# Designing a minibinder for an HD domain-containing protein

The target is an HD domain-containing protein from the Terrabacteria group.

Target sequence: MRYPTIEEAEKLLNEAAEMNPGEWVAHNQVAALCANIIAGSCPGMDEKKAYVLGLLHDIGRRFGPGDLKHTLDGYKFMLEMGFEESARICLTHSFPFKDIHSYNGQNDCQAKEAGFLKSYIAAVEYDEYDKLIQLCDLMAYPSGPCAMEKKLVEVVMKKGFSEITIPKWEEYFKIKRFFEEKANCTLDELFK

Starting binder sequence: MPYYPTKEEAERLFEALKVASERPPDGPDAILEALRKAKGAKSKEKFRKNLRELLEAGEEIERQ

The predicted pose of the binder on its target:
């Protein structure tokens, strides 16, 4: 498959942590844990793959502090290493709603890069792993898994309700329902 | 025109979403529809009023 082994992924994250230390490292580790747990309860999903995709979703942060640009940096980095599916997740994990203006942060990309990202997310059809990491990114506090709803509310406390907030929330709740139905239990039960 | 909820509004909204999530498959859908209608308001003051009305209505249902 076009994603790292667990050992390769952990090595990549450790190297990135030395290059740009921060809470994002623990956040990625928690996202990997969340993805592993959810995928493990979903028939037909590969929990080791889910772990790796979660672990590396912010790997572009290895290149220093950044906002939207970390998605593109991660994509380019993972693609260059031949890990096409990890590269895809680096772009898709922030866009359950396919609008680059729905990103929670600054657009620090050059116009060409932003144009590429816009075209990429418009064209891609999300599979279950895209959706899984979109959900787990939201649940992953550096201190451990937390309810999606808590994170949604914290984001609006910091960024406010805007025109894209509710459409974005609608996509997140669809994703939550998808995995709870697939796992035949609630996320609260999985993470008790 | 971003509306920044107060800490109290945020806490009440979180509780409403959690309670709704424990309902049948479309549990949060009513809250999301109400929020979408509330966000259609032309001013922050009107949105705040609509948000508070939604929270009060949900809390009253919970008490019944």
């Amino acid at each position: 498959m076009r994603y790292p082994t667990i050992e390769e992924a952990e090595k990549l994250l450790n190297e990135a942590a030395e290059m740009n230390p921060g809470e994002w490292v623990a956040h990625n580790q928690v996202a990997a844990l969340c993805a592993n747990i959810i995928a493990g309860s979903c028939p037909g999903m590969d929990e080791k793959k889910a772990y790796v995709l979660g672990l590396l979703h912010d790997i572009g942060r290895r290149f220093g502090p950044g906002d939207l640009k970390h998605t593109l940096d991660g994509y380019k980095f993972m693609l260059e290493m031949g890990f096409e599916e990890s590269a895809r997740i680096c772009l898709t994990h922030s866009f359950p709603f396919k609008d680059i203006h729905s990103y929670n942060g600054q657009n620090d990309c050059q116009a060409k890069e932003a144009g590429f990202l816009k075209s990429y997310i418009a064209a891609v059809e999300y599979d279950e792993y895209d959706k899984l990491i979109q959900l787990c990114d939201l649940m992953a506090y550096p201190s451990g898994p937390c309810a999606m709803e808590k994170k949604l509310v914290e984001v609006v406390m910091k960024k406010g309700f805007s025109e894209i907030t509710i459409p974005k929330w609608e996509e997140y709740f669809k994703i939550k329902r998808f995995f709870e139905e697939k796992a035949n239990c609630t996320l609260d039960e999985l993470f008790k | 025109m971003p509306y920044y909820p107060t800490k109290e509004e945020a806490e009440r909204l979180f509780e409403a979403l959690k309670v709704a999530s424990e309902r049948p498959p479309d549990g949060p859908d009513a809250i999301l529809e109400a929020l979408r209608k509330a966000k259609g308001a032309k001013s922050k003051e009107k949105f705040r009023k609509n948000l508070r009305e939604l929270l009060e209505a949900g809390e009253e249902i919970e008490r019944q």

Every structure and binding outcome here is a computed prediction, with no experimental measurement behind it.

## The start of binder helix 2 and the loop before it

What happens when D26E lengthens an acidic side chain at the start of the binder's second helix?

Predicted binding is essentially unchanged. Asp26 only grazes the target's Arg177, and the longer glutamate finds no steady partner. Elsewhere, the binder's Pro25, Leu35 and Lys39 gain contacts, while Lys7 and Leu32 lose some packing and Asp29 loses its salt bridge to Arg177. These shifts may roughly cancel, and the starting sequence remains the best design so far.

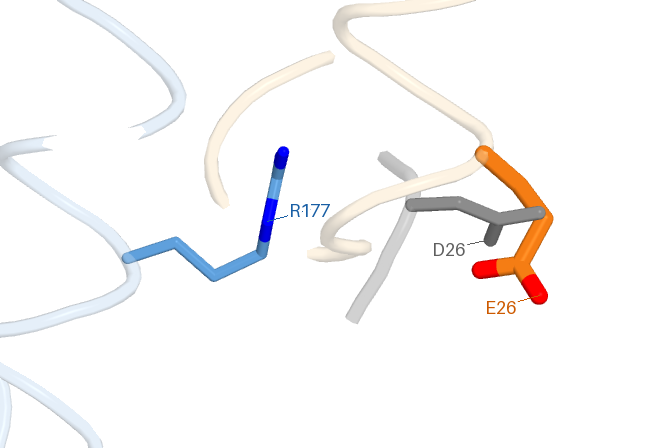
The D26E swap beside the target's Arg177, with the old side chain in gray, the new one in orange and target residues in blue. Throughout, dashed lines are the polar contacts of just the one model drawn; the text counts only contacts that most of the models share.

How does P24D, in the binder loop leading into helix 2, affect the design?

It is expected to help, and this variant becomes the best design so far. Neither proline nor aspartate makes steady contact with the target from this position, but the binder's nearby Asp26 now forms a salt bridge with the target's Arg177. Removing the rigid proline may let the loop settle differently, or the added negative charge may suit the approach to the arginine. Either effect would be indirect.

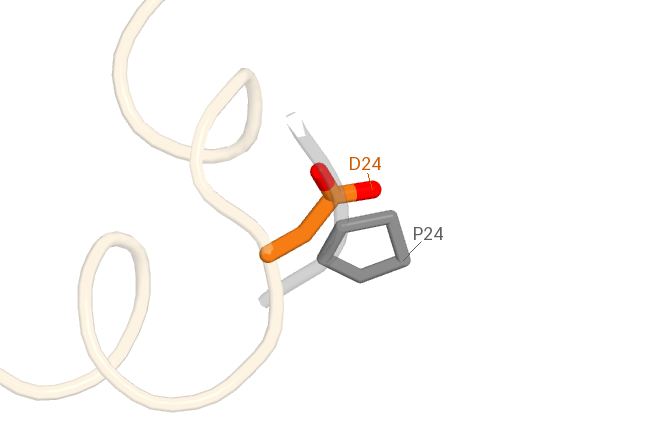
The P24D swap, with no target residue close enough to be drawn.

## Binder helices 1 and 2 against the target

What does K39R do at the far end of binder helix 2?

The variant ranks about the same and is not kept. Lys39 rests on the target's Ser162 and forms a salt bridge with Glu163. Arginine gives up that bridge, but it hydrogen-bonds to the backbone of the target's Phe161 and lies against both Phe161 and Ser162. Its broad guanidinium group suits backbone hydrogen bonding, and the trade appears to be even.

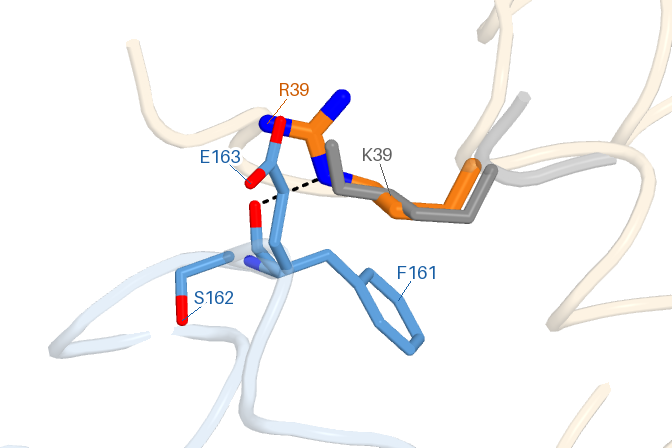
The K39R swap with the target's Phe161, Ser162 and Glu163.

How does the binder fare with L32I, L35F and K39Q together along helix 2?

Predicted binding is sharply reduced, so the swaps are discarded. The binder's Leu32 nestles against the target's Trp169, Glu170 and Phe173, whereas isoleucine no longer reaches Trp169. Phenylalanine at 35 keeps the leucine's contacts with the target's Ile166 and Trp169 and adds Phe161. Glutamine at 39 replaces the Glu163 salt bridge with a hydrogen bond to the Ser162 backbone.

K39R shed the same bridge at no apparent cost, which makes a poorer hydrophobic fit a plausible explanation. Isoleucine branches close to the backbone, and phenylalanine needs more room than leucine. Still, no single swap can be blamed.

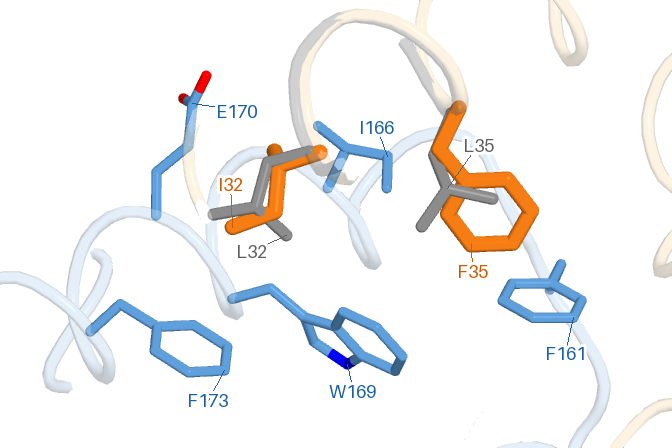
The L32I and L35F swaps with the target's Phe161, Ile166, Trp169, Glu170 and Phe173.

What follows from L32M on its own?

There is no clear change in predicted binding, and Leu32 stays. Methionine covers the same target residues as leucine, namely Trp169, Glu170 and Phe173, while the binder's Leu35 picks up contact with Phe161. A flexible, unbranched hydrophobic chain seems to fit this largely aromatic surface about as well as leucine does.

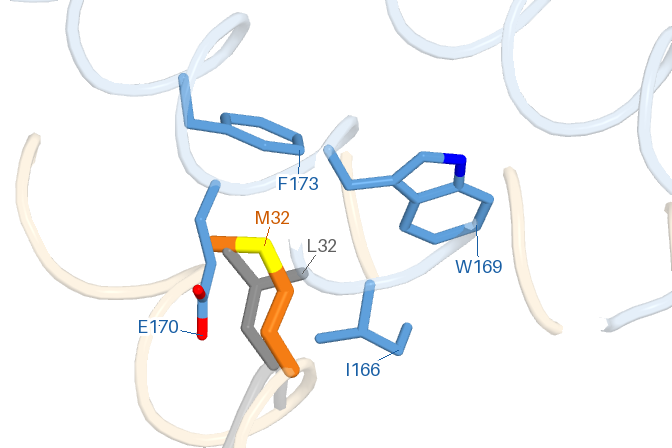
The L32M swap with the target's Ile166, Trp169, Glu170 and Phe173.

What is the effect of F14E, which replaces an aromatic ring in binder helix 1 with an acid?

The variant ranks level with the best design so far and is not adopted. Glutamate lies against the target's Glu149, Lys150 and Val153, just as phenylalanine does. The binder's Ser21 moves its hydrogen bond from the target's Glu149 to Lys176, Leu13 leaves Phe161, and Lys18 loses its salt bridge to Asp188. The ring appears dispensable, perhaps because this partly charged patch can accept the carbon stem of a glutamate.

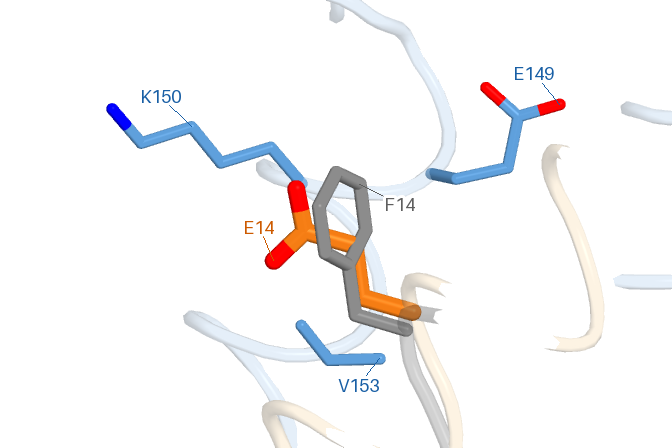
The F14E swap with the target's Glu149, Lys150 and Val153.

Where do D26S, D29N and R36Y, all in binder helix 2, leave the design?

It ranks far worse, and none of them is carried forward. The binder's Asp26 and Asp29 each form a salt bridge with the target's Arg177, which the neutral serine and asparagine only brush. Arg36 pairs with the target's Glu170, whereas tyrosine leans on Ile166. The helix thus loses charge pairing at separate sites, and this variant alone cannot show which loss matters most.

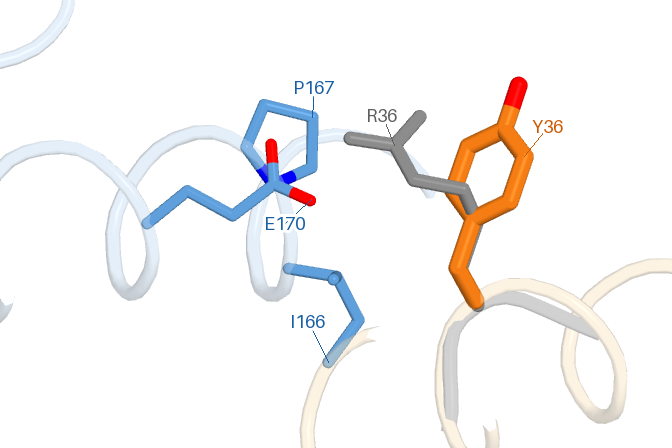
The R36Y swap with the target's Ile166, Pro167 and Glu170.

## The binder's N-terminal loop and the charged contacts

How does Y4L play out in the binder's N-terminal loop?

It is expected to hurt, so Tyr4 is retained. The tyrosine spreads across the target's Lys158, Lys159 and Gly160, while leucine touches only Gly160. A broad, flat ring can lie along the carbon chains of lysines, and the smaller leucine probably covers too little of that surface.

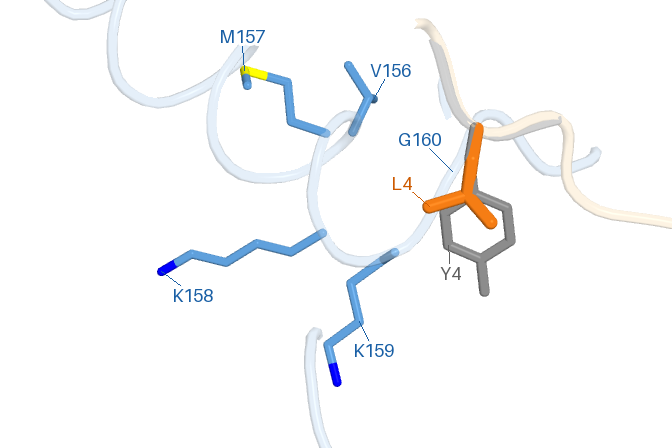
The Y4L swap with the target's stretch from Val156 to Gly160.

What happens when R36Y is the only swap?

Predicted binding drops steeply, and the variant is rejected. The salt bridge to the target's Glu170 again gives way to packing on Ile166. The binder's Lys39 also gains packing on Glu163, and Leu13 loses touch with Phe161. R36Y is therefore enough to cause a large predicted loss without the two aspartate swaps. The likely reason is that Glu170 favors a positive partner, which a bulky neutral ring cannot supply.

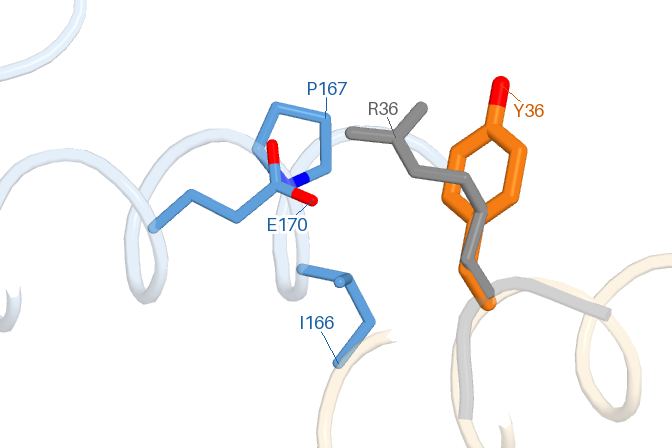
The R36Y swap, made alone, with the target's Ile166, Pro167 and Glu170.

What does P25K change in the loop before binder helix 2?

The ranking hardly moves, so Pro25 stays. Proline sits against the target's Arg177. Lysine keeps that contact and extends to the target's Glu181, forming a new salt bridge. The contacts do not explain the lack of gain, although an exposed ion pair competes with water and may be worth little.

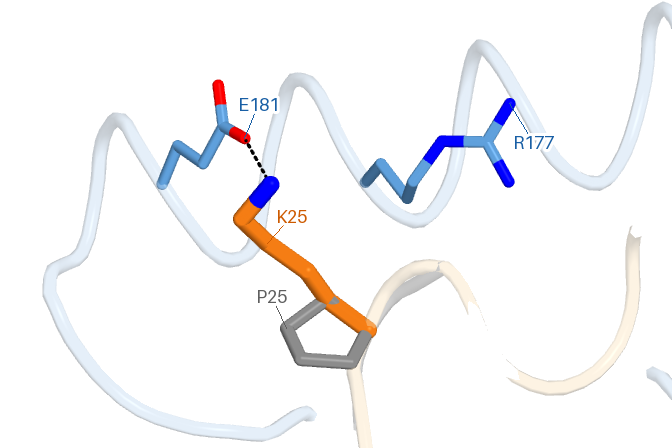
The P25K swap with the target's Arg177 and Glu181.

How does the design respond to D26Q?

Predicted binding holds steady, and the swap is not kept. The binder's Asp26 has a salt bridge with the target's Arg177, while glutamine makes only a glancing contact. This bridge therefore seems expendable, perhaps because the binder's Asp29 is also placed to pair with the arginine. That makes it doubtful that the bridge alone explains the predicted gain from P24D.

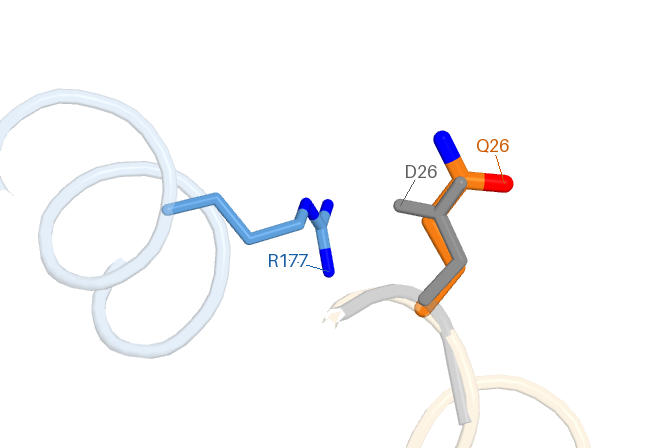
The D26Q swap with the target's Arg177.

What comes of combining K18E in helix 1, P25K in the loop and D29E in helix 2?

The combination is expected to hurt badly and is dropped. The binder's Lys18 lies against the target's Glu149 and pairs with Asp188, but glutamate there holds no steady contact. Glutamate at 29 loses the aspartate's bridge to Arg177. Lysine at 25, replacing a proline that rests on Arg177, now only skims Arg177 and Glu181.

P25K was neutral alone, so suspicion falls on the other swaps or on the combination. The bridges from Lys18 and Asp29 have each vanished in an earlier variant without a drop in rank. Repulsion between Glu18 and the acidic target patch is thus an appealing explanation, but it is not tested separately.

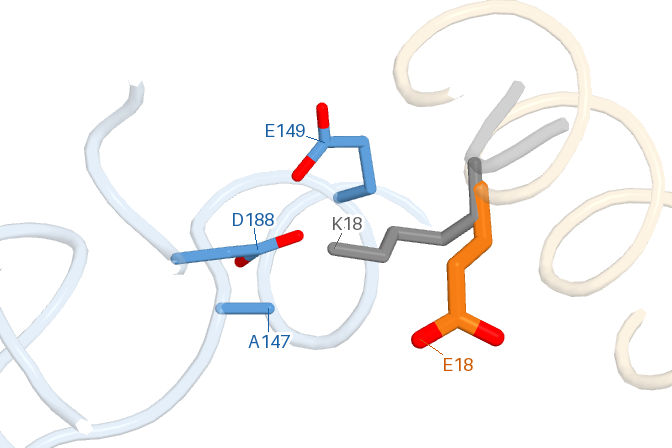
The K18E swap with the target's Ala147, Glu149 and Asp188.

## Around the target's Phe161, and binder helices 1 to 3

What does P2D do near the binder's N-terminus?

It leaves predicted binding about where it was and is not adopted. Pro2 touches the target's Gly160, whereas aspartate touches Ser162, and the binder's Tyr4 gains a hydrogen bond to the backbone of Lys159. This end of the chain seems able to rearrange with little consequence.

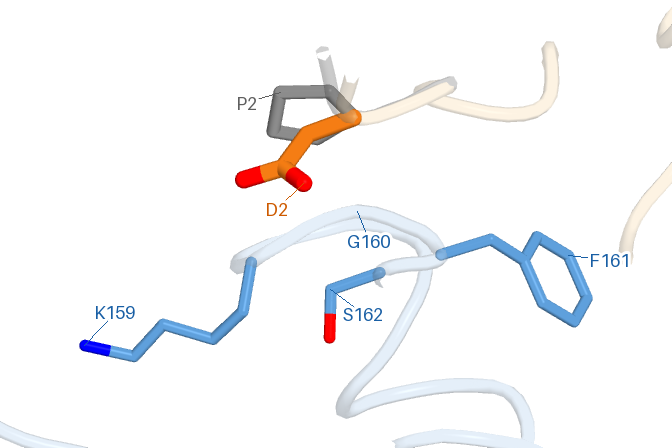
The P2D swap with the target's Lys159, Gly160, Phe161 and Ser162.

How does G58V in binder helix 3 affect the outcome?

Predicted binding is improved, making this the best design so far, with both P24D and G58V. Neither glycine nor valine has a steady target contact, so the interface contacts offer no explanation. Glycine is very flexible and tends to destabilize helices, and valine may steady this one or improve packing within the binder.

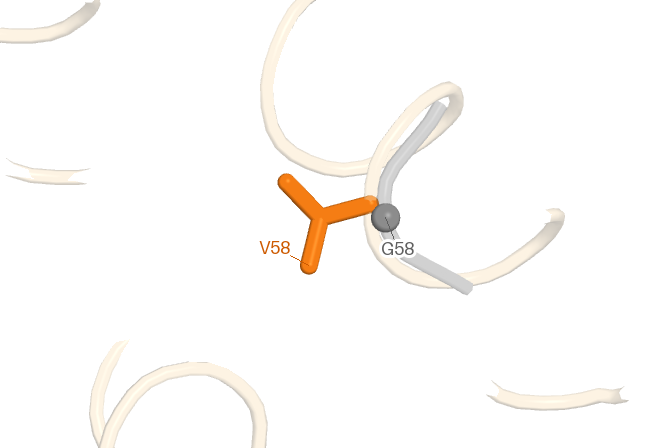
The G58V swap, with no target residue near enough to be drawn.

What does K39R do now that Val58 is in place?

Once more the variant ranks about the same, and it is set aside. In this background, the binder's Lys39 already touches the target's Phe161 and Ser162 as well as pairing with Glu163. Arginine keeps the packing and exchanges the salt bridge for a hydrogen bond to the Phe161 backbone. Either long, basic side chain appears to serve.

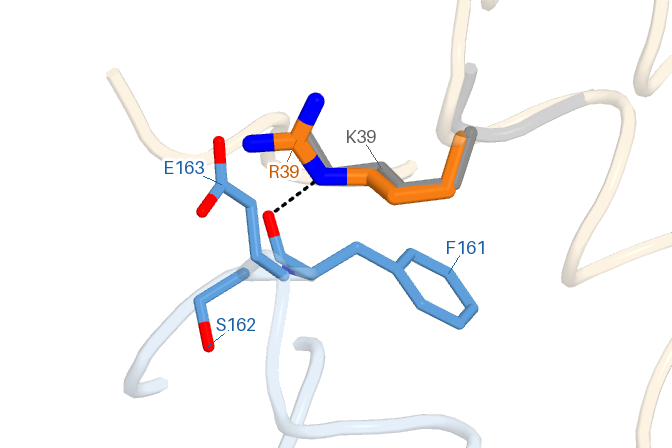
The K39R swap in the Val58 background, with the target's Phe161, Ser162 and Glu163.

How do R36K and K39R in helix 2 perform together with R48H in helix 3?

The variant ranks better, and all three swaps enter the best design so far. Lysine at 36 preserves the salt bridge to the target's Glu170 while shifting its packing from Pro167 to Ile166. Arg39 again trades the Glu163 bridge for the Phe161 backbone. Neither arginine nor histidine at 48 steadily contacts the target. Elsewhere, the binder's Leu35 gains packing on Phe161, Tyr3 loses it, and Leu17 leaves Trp169.

Since K39R was neutral alone, the predicted gain may come from R36K, R48H or the swaps acting together. The result also fits the idea that position 36 needs a positive charge rather than arginine specifically.

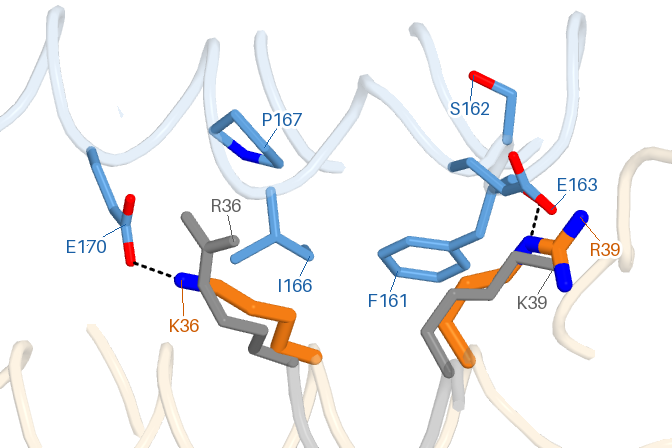
The K39R and R36K swaps with the target's Phe161, Ser162, Glu163, Ile166, Pro167 and Glu170.

What is the result of Y3F in the N-terminal loop, L13E in helix 1 and L32N in helix 2?

The design ranks far worse and is discarded. The prediction cannot place this binder reliably on the target, so its new contacts are unknown. Before the swaps, the binder's Tyr3 makes a backbone hydrogen bond with the target's Phe161. Leu13 packs against Val153 and Trp169, and Leu32 against Trp169, Glu170 and Phe173.

Y3F removes only a hydroxyl group. The other swaps put charged or polar groups against a hydrophobic surface, where shedding water is costly. They are the likelier cause, though their effects cannot be separated.

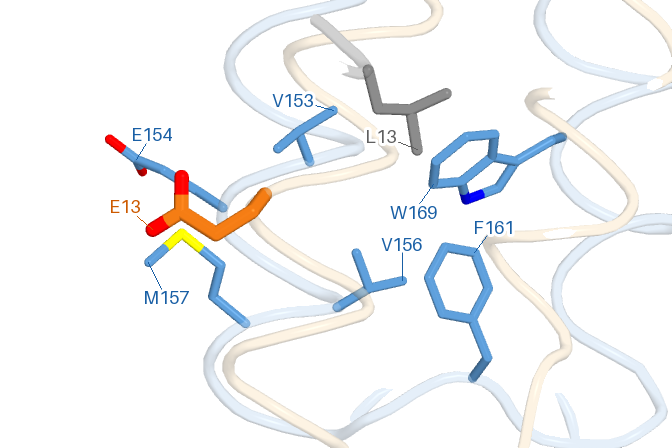
The L13E swap, laid onto the earlier design's pose, with the target's Val153, Glu154, Val156, Met157, Phe161 and Trp169.

How does the binder do with Y3W in the N-terminal loop, E33Y in helix 2 and F47I in helix 3?

Predicted binding is reduced, and the best design so far stands. Tryptophan at 3 keeps the backbone hydrogen bond to the target's Phe161 and adds packing against it. Tyrosine at 33 removes a negative charge near the target's Glu170 but makes no steady contact. Isoleucine at 47 loses the phenylalanine's contact with Phe161.

Elsewhere, the binder's Leu17 regains Trp169 and Ser21 hydrogen-bonds to Lys176, but Tyr4 leaves Lys158, Pro5 leaves Phe161 and Leu35 leaves Trp169. Looser packing around the target's aromatic residues may outweigh the gains, though the responsible swap is uncertain.

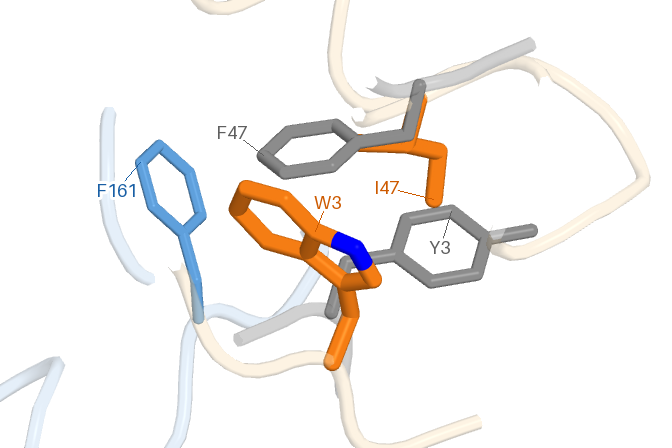
The Y3W and F47I swaps with the target's Phe161.

## The complete interface

The best design overall carries P24D, R36K, K39R, R48H and G58V. It ranks far better than the starting binder, and its interface is predicted with confidence.

Final binder sequence: MPYYPTKEEAERLFEALKVASERDPDGPDAILEALKKARGAKSKEKFHKNLRELLEAVEEIERQ

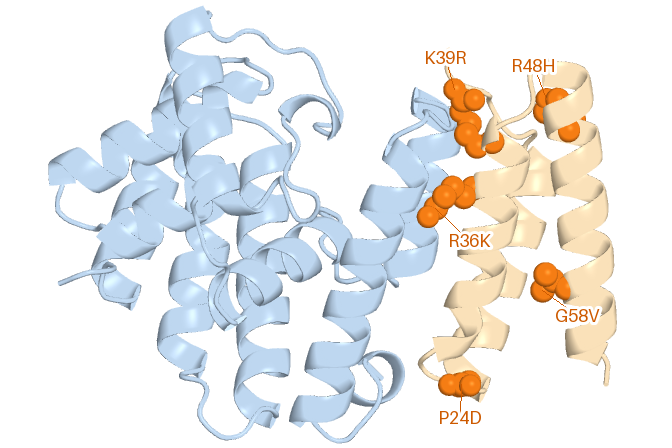
The whole final complex, with the target in pale blue, the binder in pale orange and side chains that differ from the start as orange spheres.

The predictions favor a binder that covers the target's Val153, Met157, Phe161, Ile166, Trp169 and Phe173 with well-fitting hydrophobic side chains. The binder's Pro5, Ala10, Leu13, Leu17, Pro28, Leu32, Leu35 and Phe47 supply that cover, and methionine also works at 32. In the N-terminal loop, Tyr3 contributes a backbone hydrogen bond to the target's Phe161, and position 4 does better with tyrosine's broad ring than with leucine.

Among the charged positions, the clearest modelled preference is for lysine or arginine at binder position 36, facing the target's Glu170. Either also suits position 39. Lys18 opposite the target's Asp188 and Asp29 opposite Arg177 look worth keeping, though the evidence comes from combined swaps. Binder positions 2, 14, 25 and 26 tolerate change, while Asp24 and Val58 are favored despite making no steady target contact.

The predictions argue against tyrosine at 36 and leucine at 4. Less directly, they warn against polar residues at 13 and 32, an acid at 18, and reshaping the hydrophobic side chains at 32, 35 and 47 with isoleucine or a bulkier ring.